# A nanobody against the helical face of a gpW family protein

A helical surface that mixes aliphatic side chains with charged and polar ones sets a binder two tasks: covering the nonpolar patches, and leaving no buried polar group without a partner. The target here, a gpW family head-tail joining protein from Alphaproteobacteria, posed this problem to a nanobody (VHH).

Target sequence: MTDAQRLVEAENALHQLETGQSVELTTYEGHTVKYTAAKAGELRAYIARLEARIAGRPARGALRIRFGR

Starting nanobody: QVQLQESGGGLVQAGGSLRLSCAASERTSSIKVMGWFRQGPGKEREFAAAISLAEDKTYYADSVKGRFTISRDNDKNTVYLQMNSLKPDDTAVYYCAATNGFLRLLVSYPEVYQYWGQGTQVTVSS

Backbone model:
């Protein structure tokens, strides 16, 4: 699973928490974490770290355009 | 599974215009972001434009800003790329891409898109 796939999964999980569901995710460190609505802040922090990891990778050729930087 | 079909490509003289369309199948109604990528001869695939359907917000590569406009129809299953003031350097295969992720950042990264079309050729002659 790539970090980009983890990001899509985590963003969808955050949306599911907003609808009252709980979600289990396996982080890029290999930890499995169950997120509930009470842990939405922790999920947002994980998403921010994931975005930083993706943005910190060596850029491919002409794809240097990044939003939110 | 979502299927994406591009149309509207073709041959046009420099300075001309084309409008690309991308239709998504009805098999998944939860698409949140749609975008366009392009790959020119001997070049890497690059981001052109994206629209967040959830936020109704548009994003453009610097190389096309002011010339290209991405839009959507009311049913949210079709997006358009209006390409004006075309240059020979715009010659590429244009790919439509989509994801059901609630993405707000990194829309220019092809890795975050789950579904891809087969591409449509745009050729701009001098």
């Amino acid at each position: 699973m790539t970090d980009a796939q983890r990001l899509v999964e985590a963003e969808n999980a955050l949306h599911q928490l907003e609808t009252g569901q709980s979600v289990e995710l396996t982080t890029y460190e290999g930890h499995t974490v169950k997120y509930t609505a009470a842990k939405a802040g922790e999920l947002r922090a994980y998403i921010a770290r994931l975005e930083a990891r993706i943005a910190g990778r060596p850029a491919r050729g002409a794809l240097r355009i990044r939003f939110g930087r | 599974q979502v299927q994406l079909q591009e149309s509207g490509g073709g041959l046009v003289q420099a300075g001309g215009s084309l409008r690309l369309s991308c239709a998504a199948s009805e098999r998944t109604s939860s698409i949140k972001v749609m975008g366009w990528f392009r790959q020119g001869p001997g070049k890497e695939r690059e981001f052109a434009a994206a629209i967040s359907l959830a936020e109704d917000k548009t994003y453009y590569a610097d190389s096309v800003k002011g010339r290209f406009t991405i839009s959507r129809d009311n049913d949210k299953n079709t997006v358009y790329l209006q390409m004006n003031s075309l240059k020979p350097d715009d010659t590429a295969v244009y790919y439509c891409a989509a994801t059901n992720g609630f993405l707000r950042l990194l829309v220019s990264y092809p890795e975050v898109y789950q579904y891809w079309g087969q591409g449509t050729q745009v050729t701009v002659s001098s």

Every structure was computed, and every effect on binding was judged from a modelled interface rather than measured. Residues are numbered sequentially along each chain, not by an antibody scheme. All substitutions were in the nanobody, and each mutant was built on and compared with the running best. The starting design could not be placed on the target with confidence.

## The CDR3 and CDR2 loops

The Y109R mutant, in CDR3, showed reduced predicted binding. An aromatic ring gave way to a flexible cation, but neither version had a reliable pose, so no contact explained the decline.

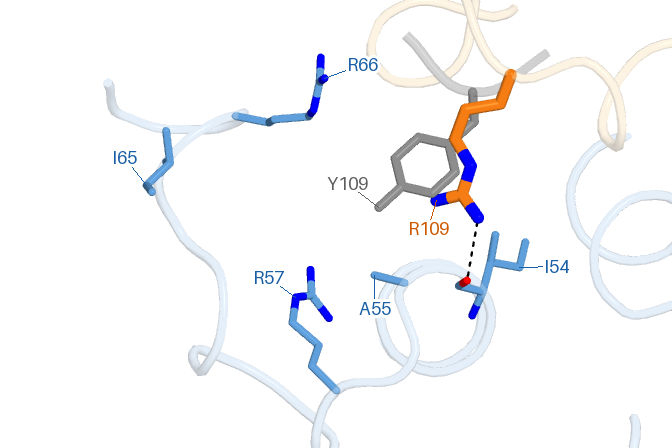
Y109R near target I54, A55 and R57, with the old side chain gray, the new one orange and target residues blue. Throughout, dashed lines are the polar contacts of just the one model drawn; the text follows the consensus of the predictions, so the two can differ.

The model suggested that N100Y left affinity about where it was. Exchanging a small CDR3 amide for a large phenol did not settle the nanobody on the target.

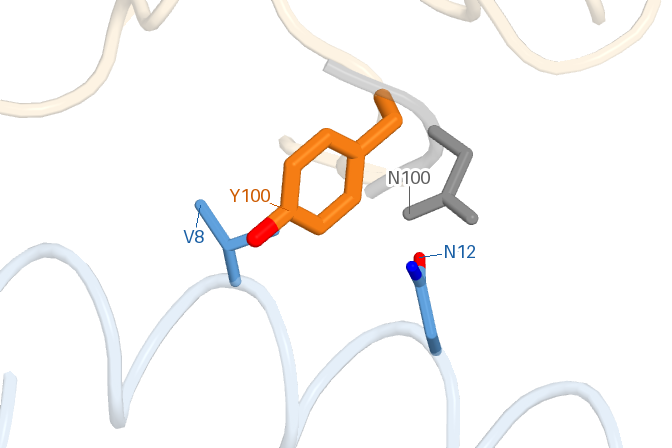
N100Y with target V8 and N12.

With L103M/V112I, predicted affinity roughly matched the running best. Both CDR3 substitutions preserved hydrophobic character, and the binding geometry remained uncertain.

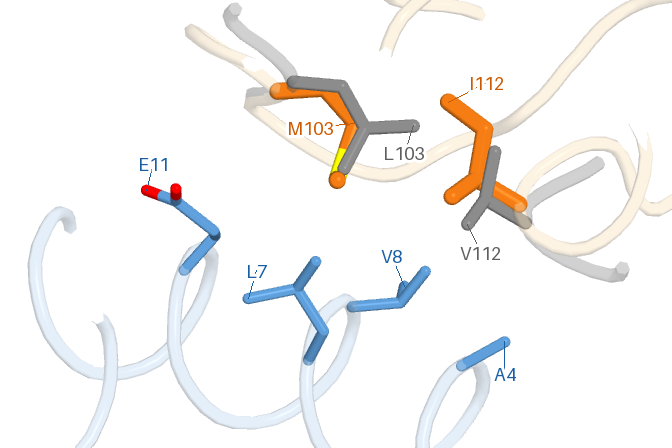
L103M/V112I with target A4, L7, V8 and E11.

The F102D mutant seemed, by prediction, to bind less strongly than the running best. Replacing a CDR3 phenyl ring with a carboxylate removed nonpolar surface and added a charge that is costly to bury, though no dependable pose tied either change to the result.

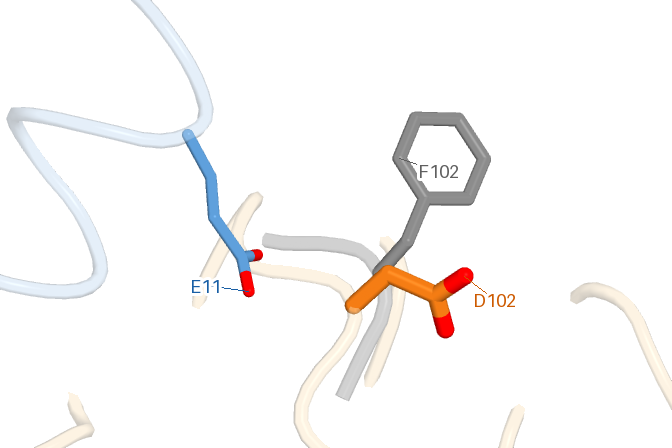
F102D with target E11, the old binder laid onto the new pose.

The computed effect of F102V/Q114L was unfavorable. It shrank the same ring to a branched aliphatic group and made another CDR3 position nonpolar. With the complex unresolved, neither substitution could be singled out.

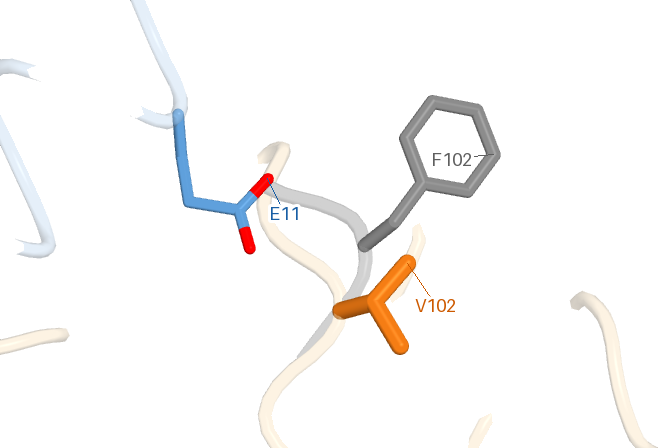
F102V with target E11, the old binder laid onto the new pose.

The Y59T/G101D mutant showed weaker modelled binding. CDR2 lost an aromatic ring, while a flexible CDR3 glycine acquired an acidic side chain. Again there were no trustworthy contacts to interpret.

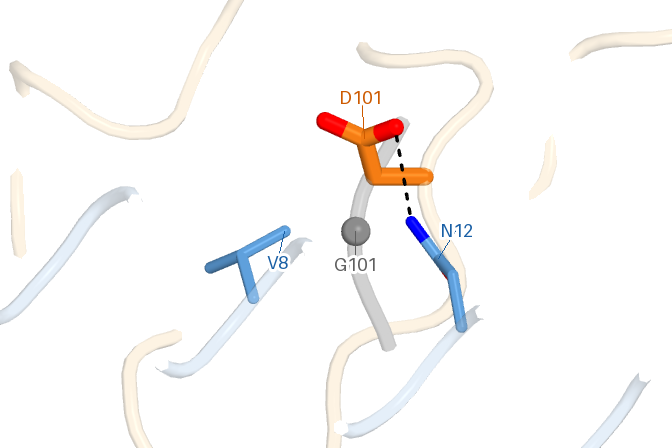
G101D with target V8 and N12.

According to the model, Q114R left affinity lower than before. The added positive charge late in CDR3 brought no defined pose, and the cause of the loss stayed unknown.

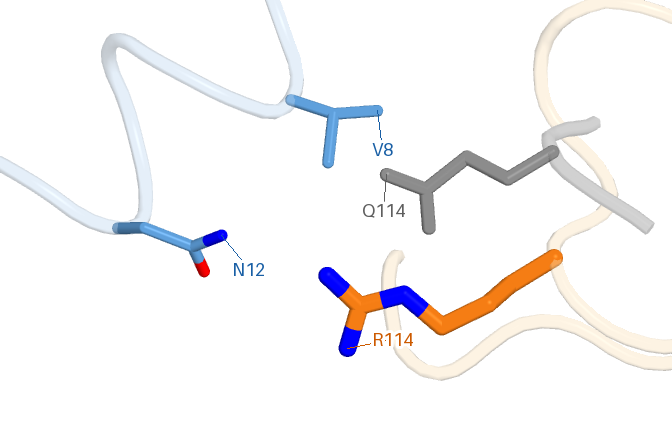
Q114R with target V8 and N12.

For Y59I/P110V, expected affinity was about level with the running best. Branched aliphatic residues replaced the CDR2 tyrosine and a CDR3 proline without fixing the nanobody's position. The starting sequence was still the running best.

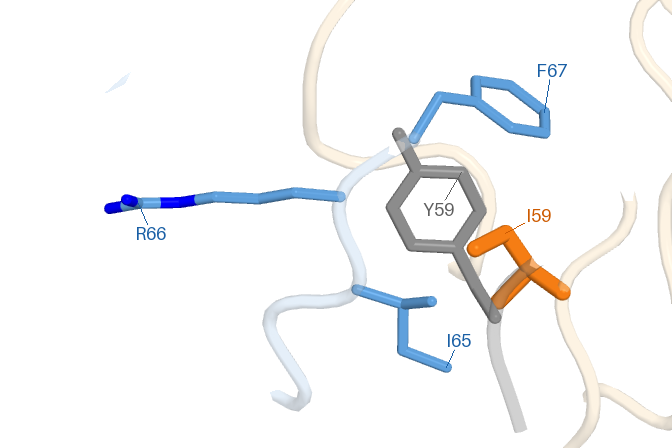
Y59I with target I65, R66 and F67.

## The aliphatic patch across the target helices

The Y109P/V112I mutant appeared to bind more strongly in the prediction, and became the running best. A credible pose emerged, with nanobody P109 resting against target I54 and I112 against target A4, both nonpolar pairings. Proline also restricts the backbone and may have helped to shape CDR3. V112I had made no clear difference alongside L103M, which hinted at a role for the proline, but neither substitution was tested alone.

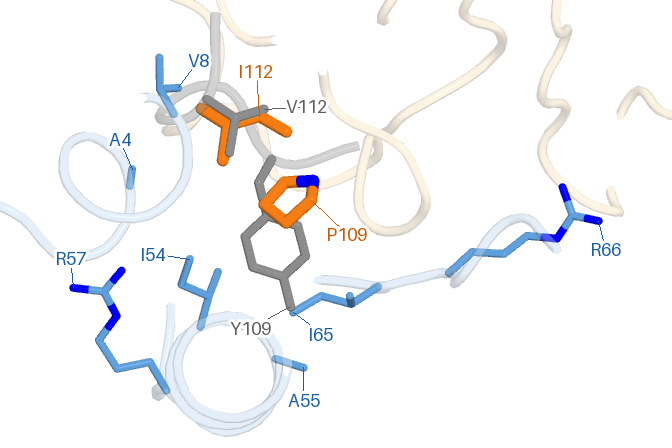
Y109P/V112I with target A4, V8 and I54.

The predicted effect of L103M, now on its own, was favorable, and it was carried forward. Leucine had packed against target L7, whereas methionine also reached V8 and E11. Its longer, unbranched chain probably followed the helix surface more closely. The pose shifted, and the gain came despite losing the salt bridge from nanobody R104 to target E18 and the packing of nanobody E111 on target A4. The earlier neutral result with this methionine suggested that its value depended on the rest of the loop.

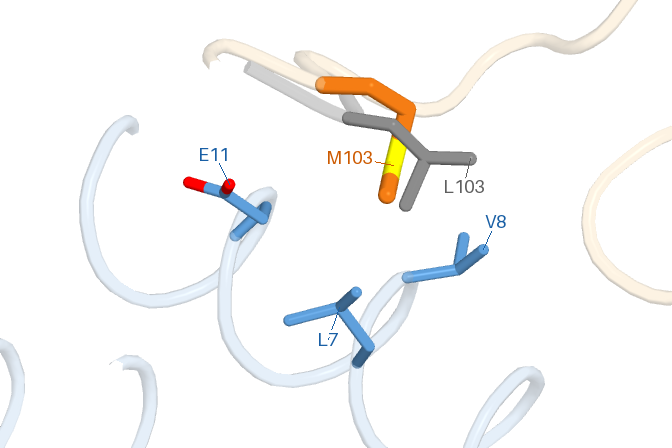
L103M with target L7, V8 and E11.

## The surface around target N12 and H15

The N100L/F102Y mutant showed poorer predicted binding and was set aside. Nanobody N100 had brushed target V8 and N12, while leucine grazed only N12. Tyrosine at 102 kept the backbone hydrogen bond to target N12 and the packing on H15, and added packing on N12 as the pose moved. Placing leucine beside a polar amide may have been costly, but the contacts did not clearly explain the loss.

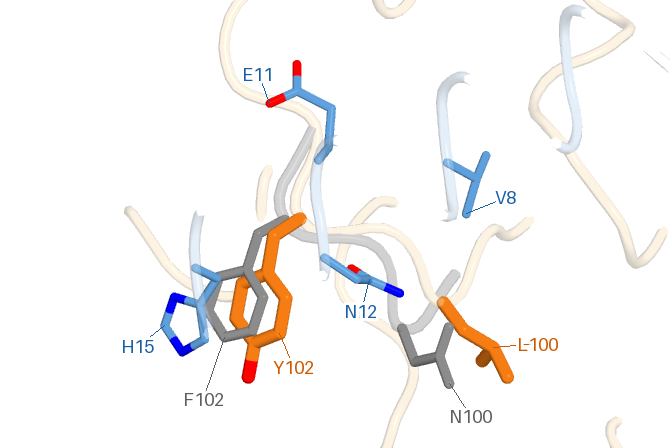
N100L/F102Y with target V8, E11, N12 and H15.

The model put the affinity of G101R/L105S far below that of the running best. Nanobody G101 had lain lightly against target V8 and N12, and L105 against E11 and E51. With a bulky cation at the first position and a small hydroxyl at the second, the pose was no longer reliable. Crowding at 101 was plausible, although the two effects could not be separated.

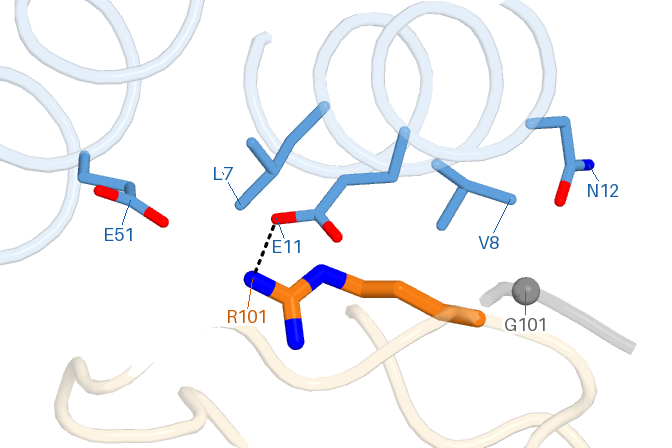
G101R/L105S with target V8, E11, N12 and E51.

With K32Y, in CDR1, computed affinity rose, giving a new running best. The lysine had made no persistent contact, and the tyrosine only skimmed target H15. However, the pose shifted so that nanobody R104 formed a hydrogen bond to the backbone of target E11 and recovered its salt bridge with E18. The benefit may therefore have been indirect, with the ring helping to seat CDR3.

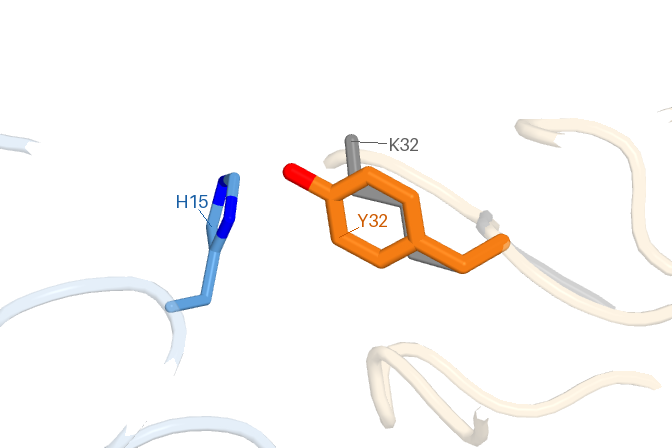
K32Y with target H15, the old binder laid onto the new pose.

## CDR3 along the target's first helix

The reversion M103L appeared, in the model, to bind less strongly than the running best. Leucine retained packing on target L7 and E11 but lost V8. Nanobody P109 regained a contact with target I54 that had lapsed, evidently without making up the difference. Methionine stayed, and the comparison supported the inference that its reach to V8 mattered.

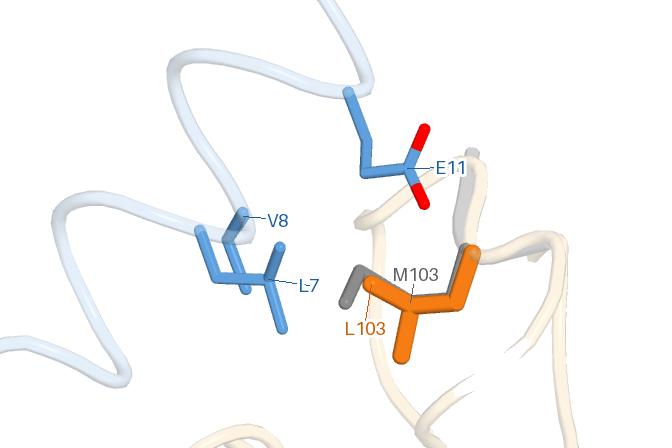
M103L with target L7, V8 and E11.

The computed effect of G101S was strongly unfavorable. Glycine had made only slight contact with target V8 and N12, yet even a small side chain here left the complex without a dependable pose. The position probably offered no spare room, or required a backbone conformation that glycine adopts most easily. Either reading fitted the losses in the mutants carrying aspartate or arginine there.

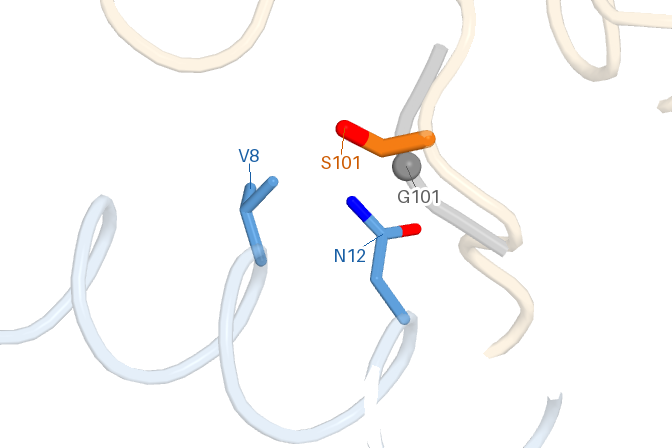
G101S with target V8 and N12.

The N100Q/E111H mutant showed greatly reduced predicted binding. Nanobody N100 had by then formed a backbone hydrogen bond to target N12, while E111 skirted target T2, A4 and Q5 near the start of the helix. Lengthening the amide and replacing the acid with an imidazole left no convincing pose. Either change might have disturbed the seating of the loop.

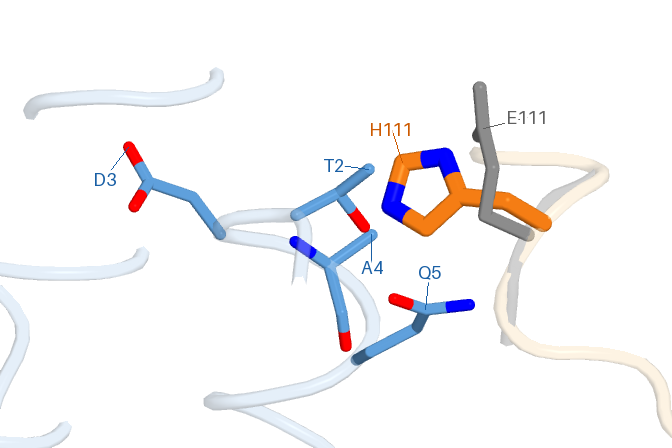
E111H with target T2, D3, A4 and Q5, the mutant laid onto the earlier design's pose.

## The neighborhood of target L7 and E51

The model suggested that M103K/L106F left affinity much lower than before. Nanobody M103 had covered target L7, V8 and E11, while L106 spanned the helices at L7, E51 and I54. The mutant could not be placed reliably. Lysine would have brought a charge onto a largely nonpolar patch, and phenylalanine may have been too bulky for the space between the helices, but neither was tested separately.

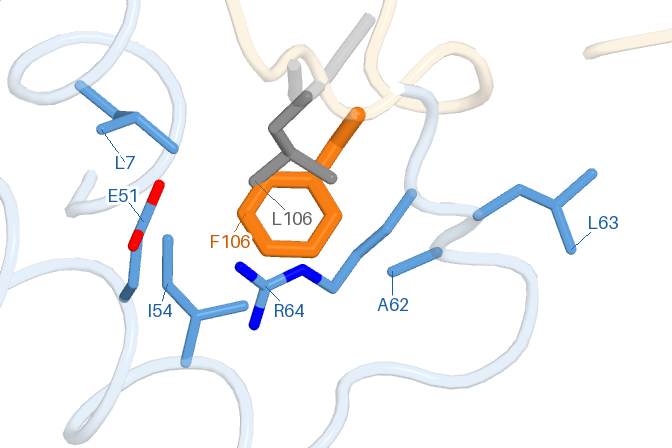
L106F with target L7, E51 and I54.

With F102R/L105R, predicted affinity increased, and both substitutions were kept. Arginine at 102 preserved the backbone hydrogen bond to target N12 and the packing on H15, so an aromatic ring was not essential to either. At 105, leucine had packed against target E51, whereas arginine formed a salt bridge with it. That charge pairing was a plausible source of the gain, though it was not isolated. Nanobody R104 meanwhile gave up its hydrogen bond to the backbone of target E11 and its salt bridge with E18.

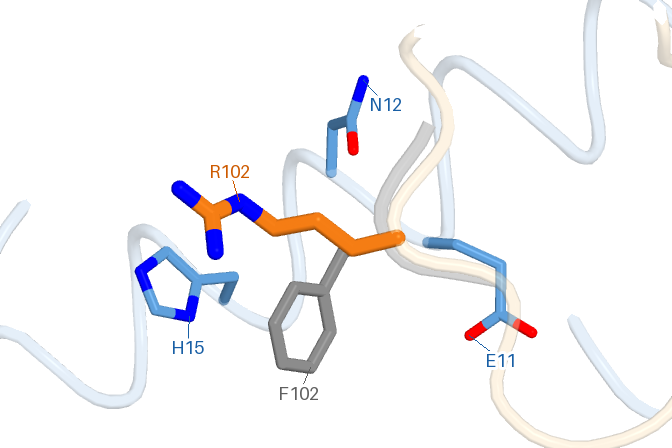
F102R with target E11, N12 and H15.

## What the site asked of a binder

The best design overall carried K32Y/F102R/M103 in its loops together with L105R/Y109P/V112I, the methionine coming from L103M. It was predicted to bind far better than the start, with moderate confidence in the interface.

Its sequence: QVQLQESGGGLVQAGGSLRLSCAASERTSSIYVMGWFRQGPGKEREFAAAISLAEDKTYYADSVKGRFTISRDNDKNTVYLQMNSLKPDDTAVYYCAATNGRMRRLVSPPEIYQYWGQGTQVTVSS

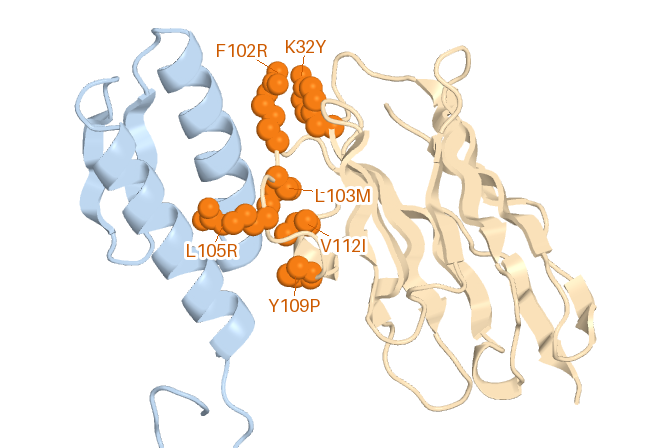
The whole final complex, with the target pale blue, the nanobody pale orange and side chains that differ from the start as orange spheres.

The predictions favored an interface carried by CDR3, with aliphatic side chains over the target's nonpolar patch. Nanobody M103 covered target L7, V8 and E11, L106 lay against L7, E51 and I54, P109 met I54, and I112 met A4 and V8. Methionine was preferred to leucine at 103 once the pose was defined.

Around that patch, the favored design offered polar partners. Nanobody N100 and R102 made backbone hydrogen bonds to target N12, with R102 also packing on H15, and R105 paired with target E51. Nanobody R104 packed on target E11 and L14 and engaged E11 through a salt bridge and a backbone hydrogen bond, although it lay close to the like charge of target R44. In CDR1, tyrosine was preferred to lysine at 32, perhaps for indirect support.

The clearest thing to avoid, by prediction, was a side chain at nanobody position 101. Aspartate at 102 and arginine at 109 or 114 were disfavored in the starting background, while the large losses with N100Q/E111H and M103K/L106F warned only against those pairs. Overall, the modelled site favored close aliphatic packing, a glycine beside the first helix, and positive charges placed where target glutamates could meet them.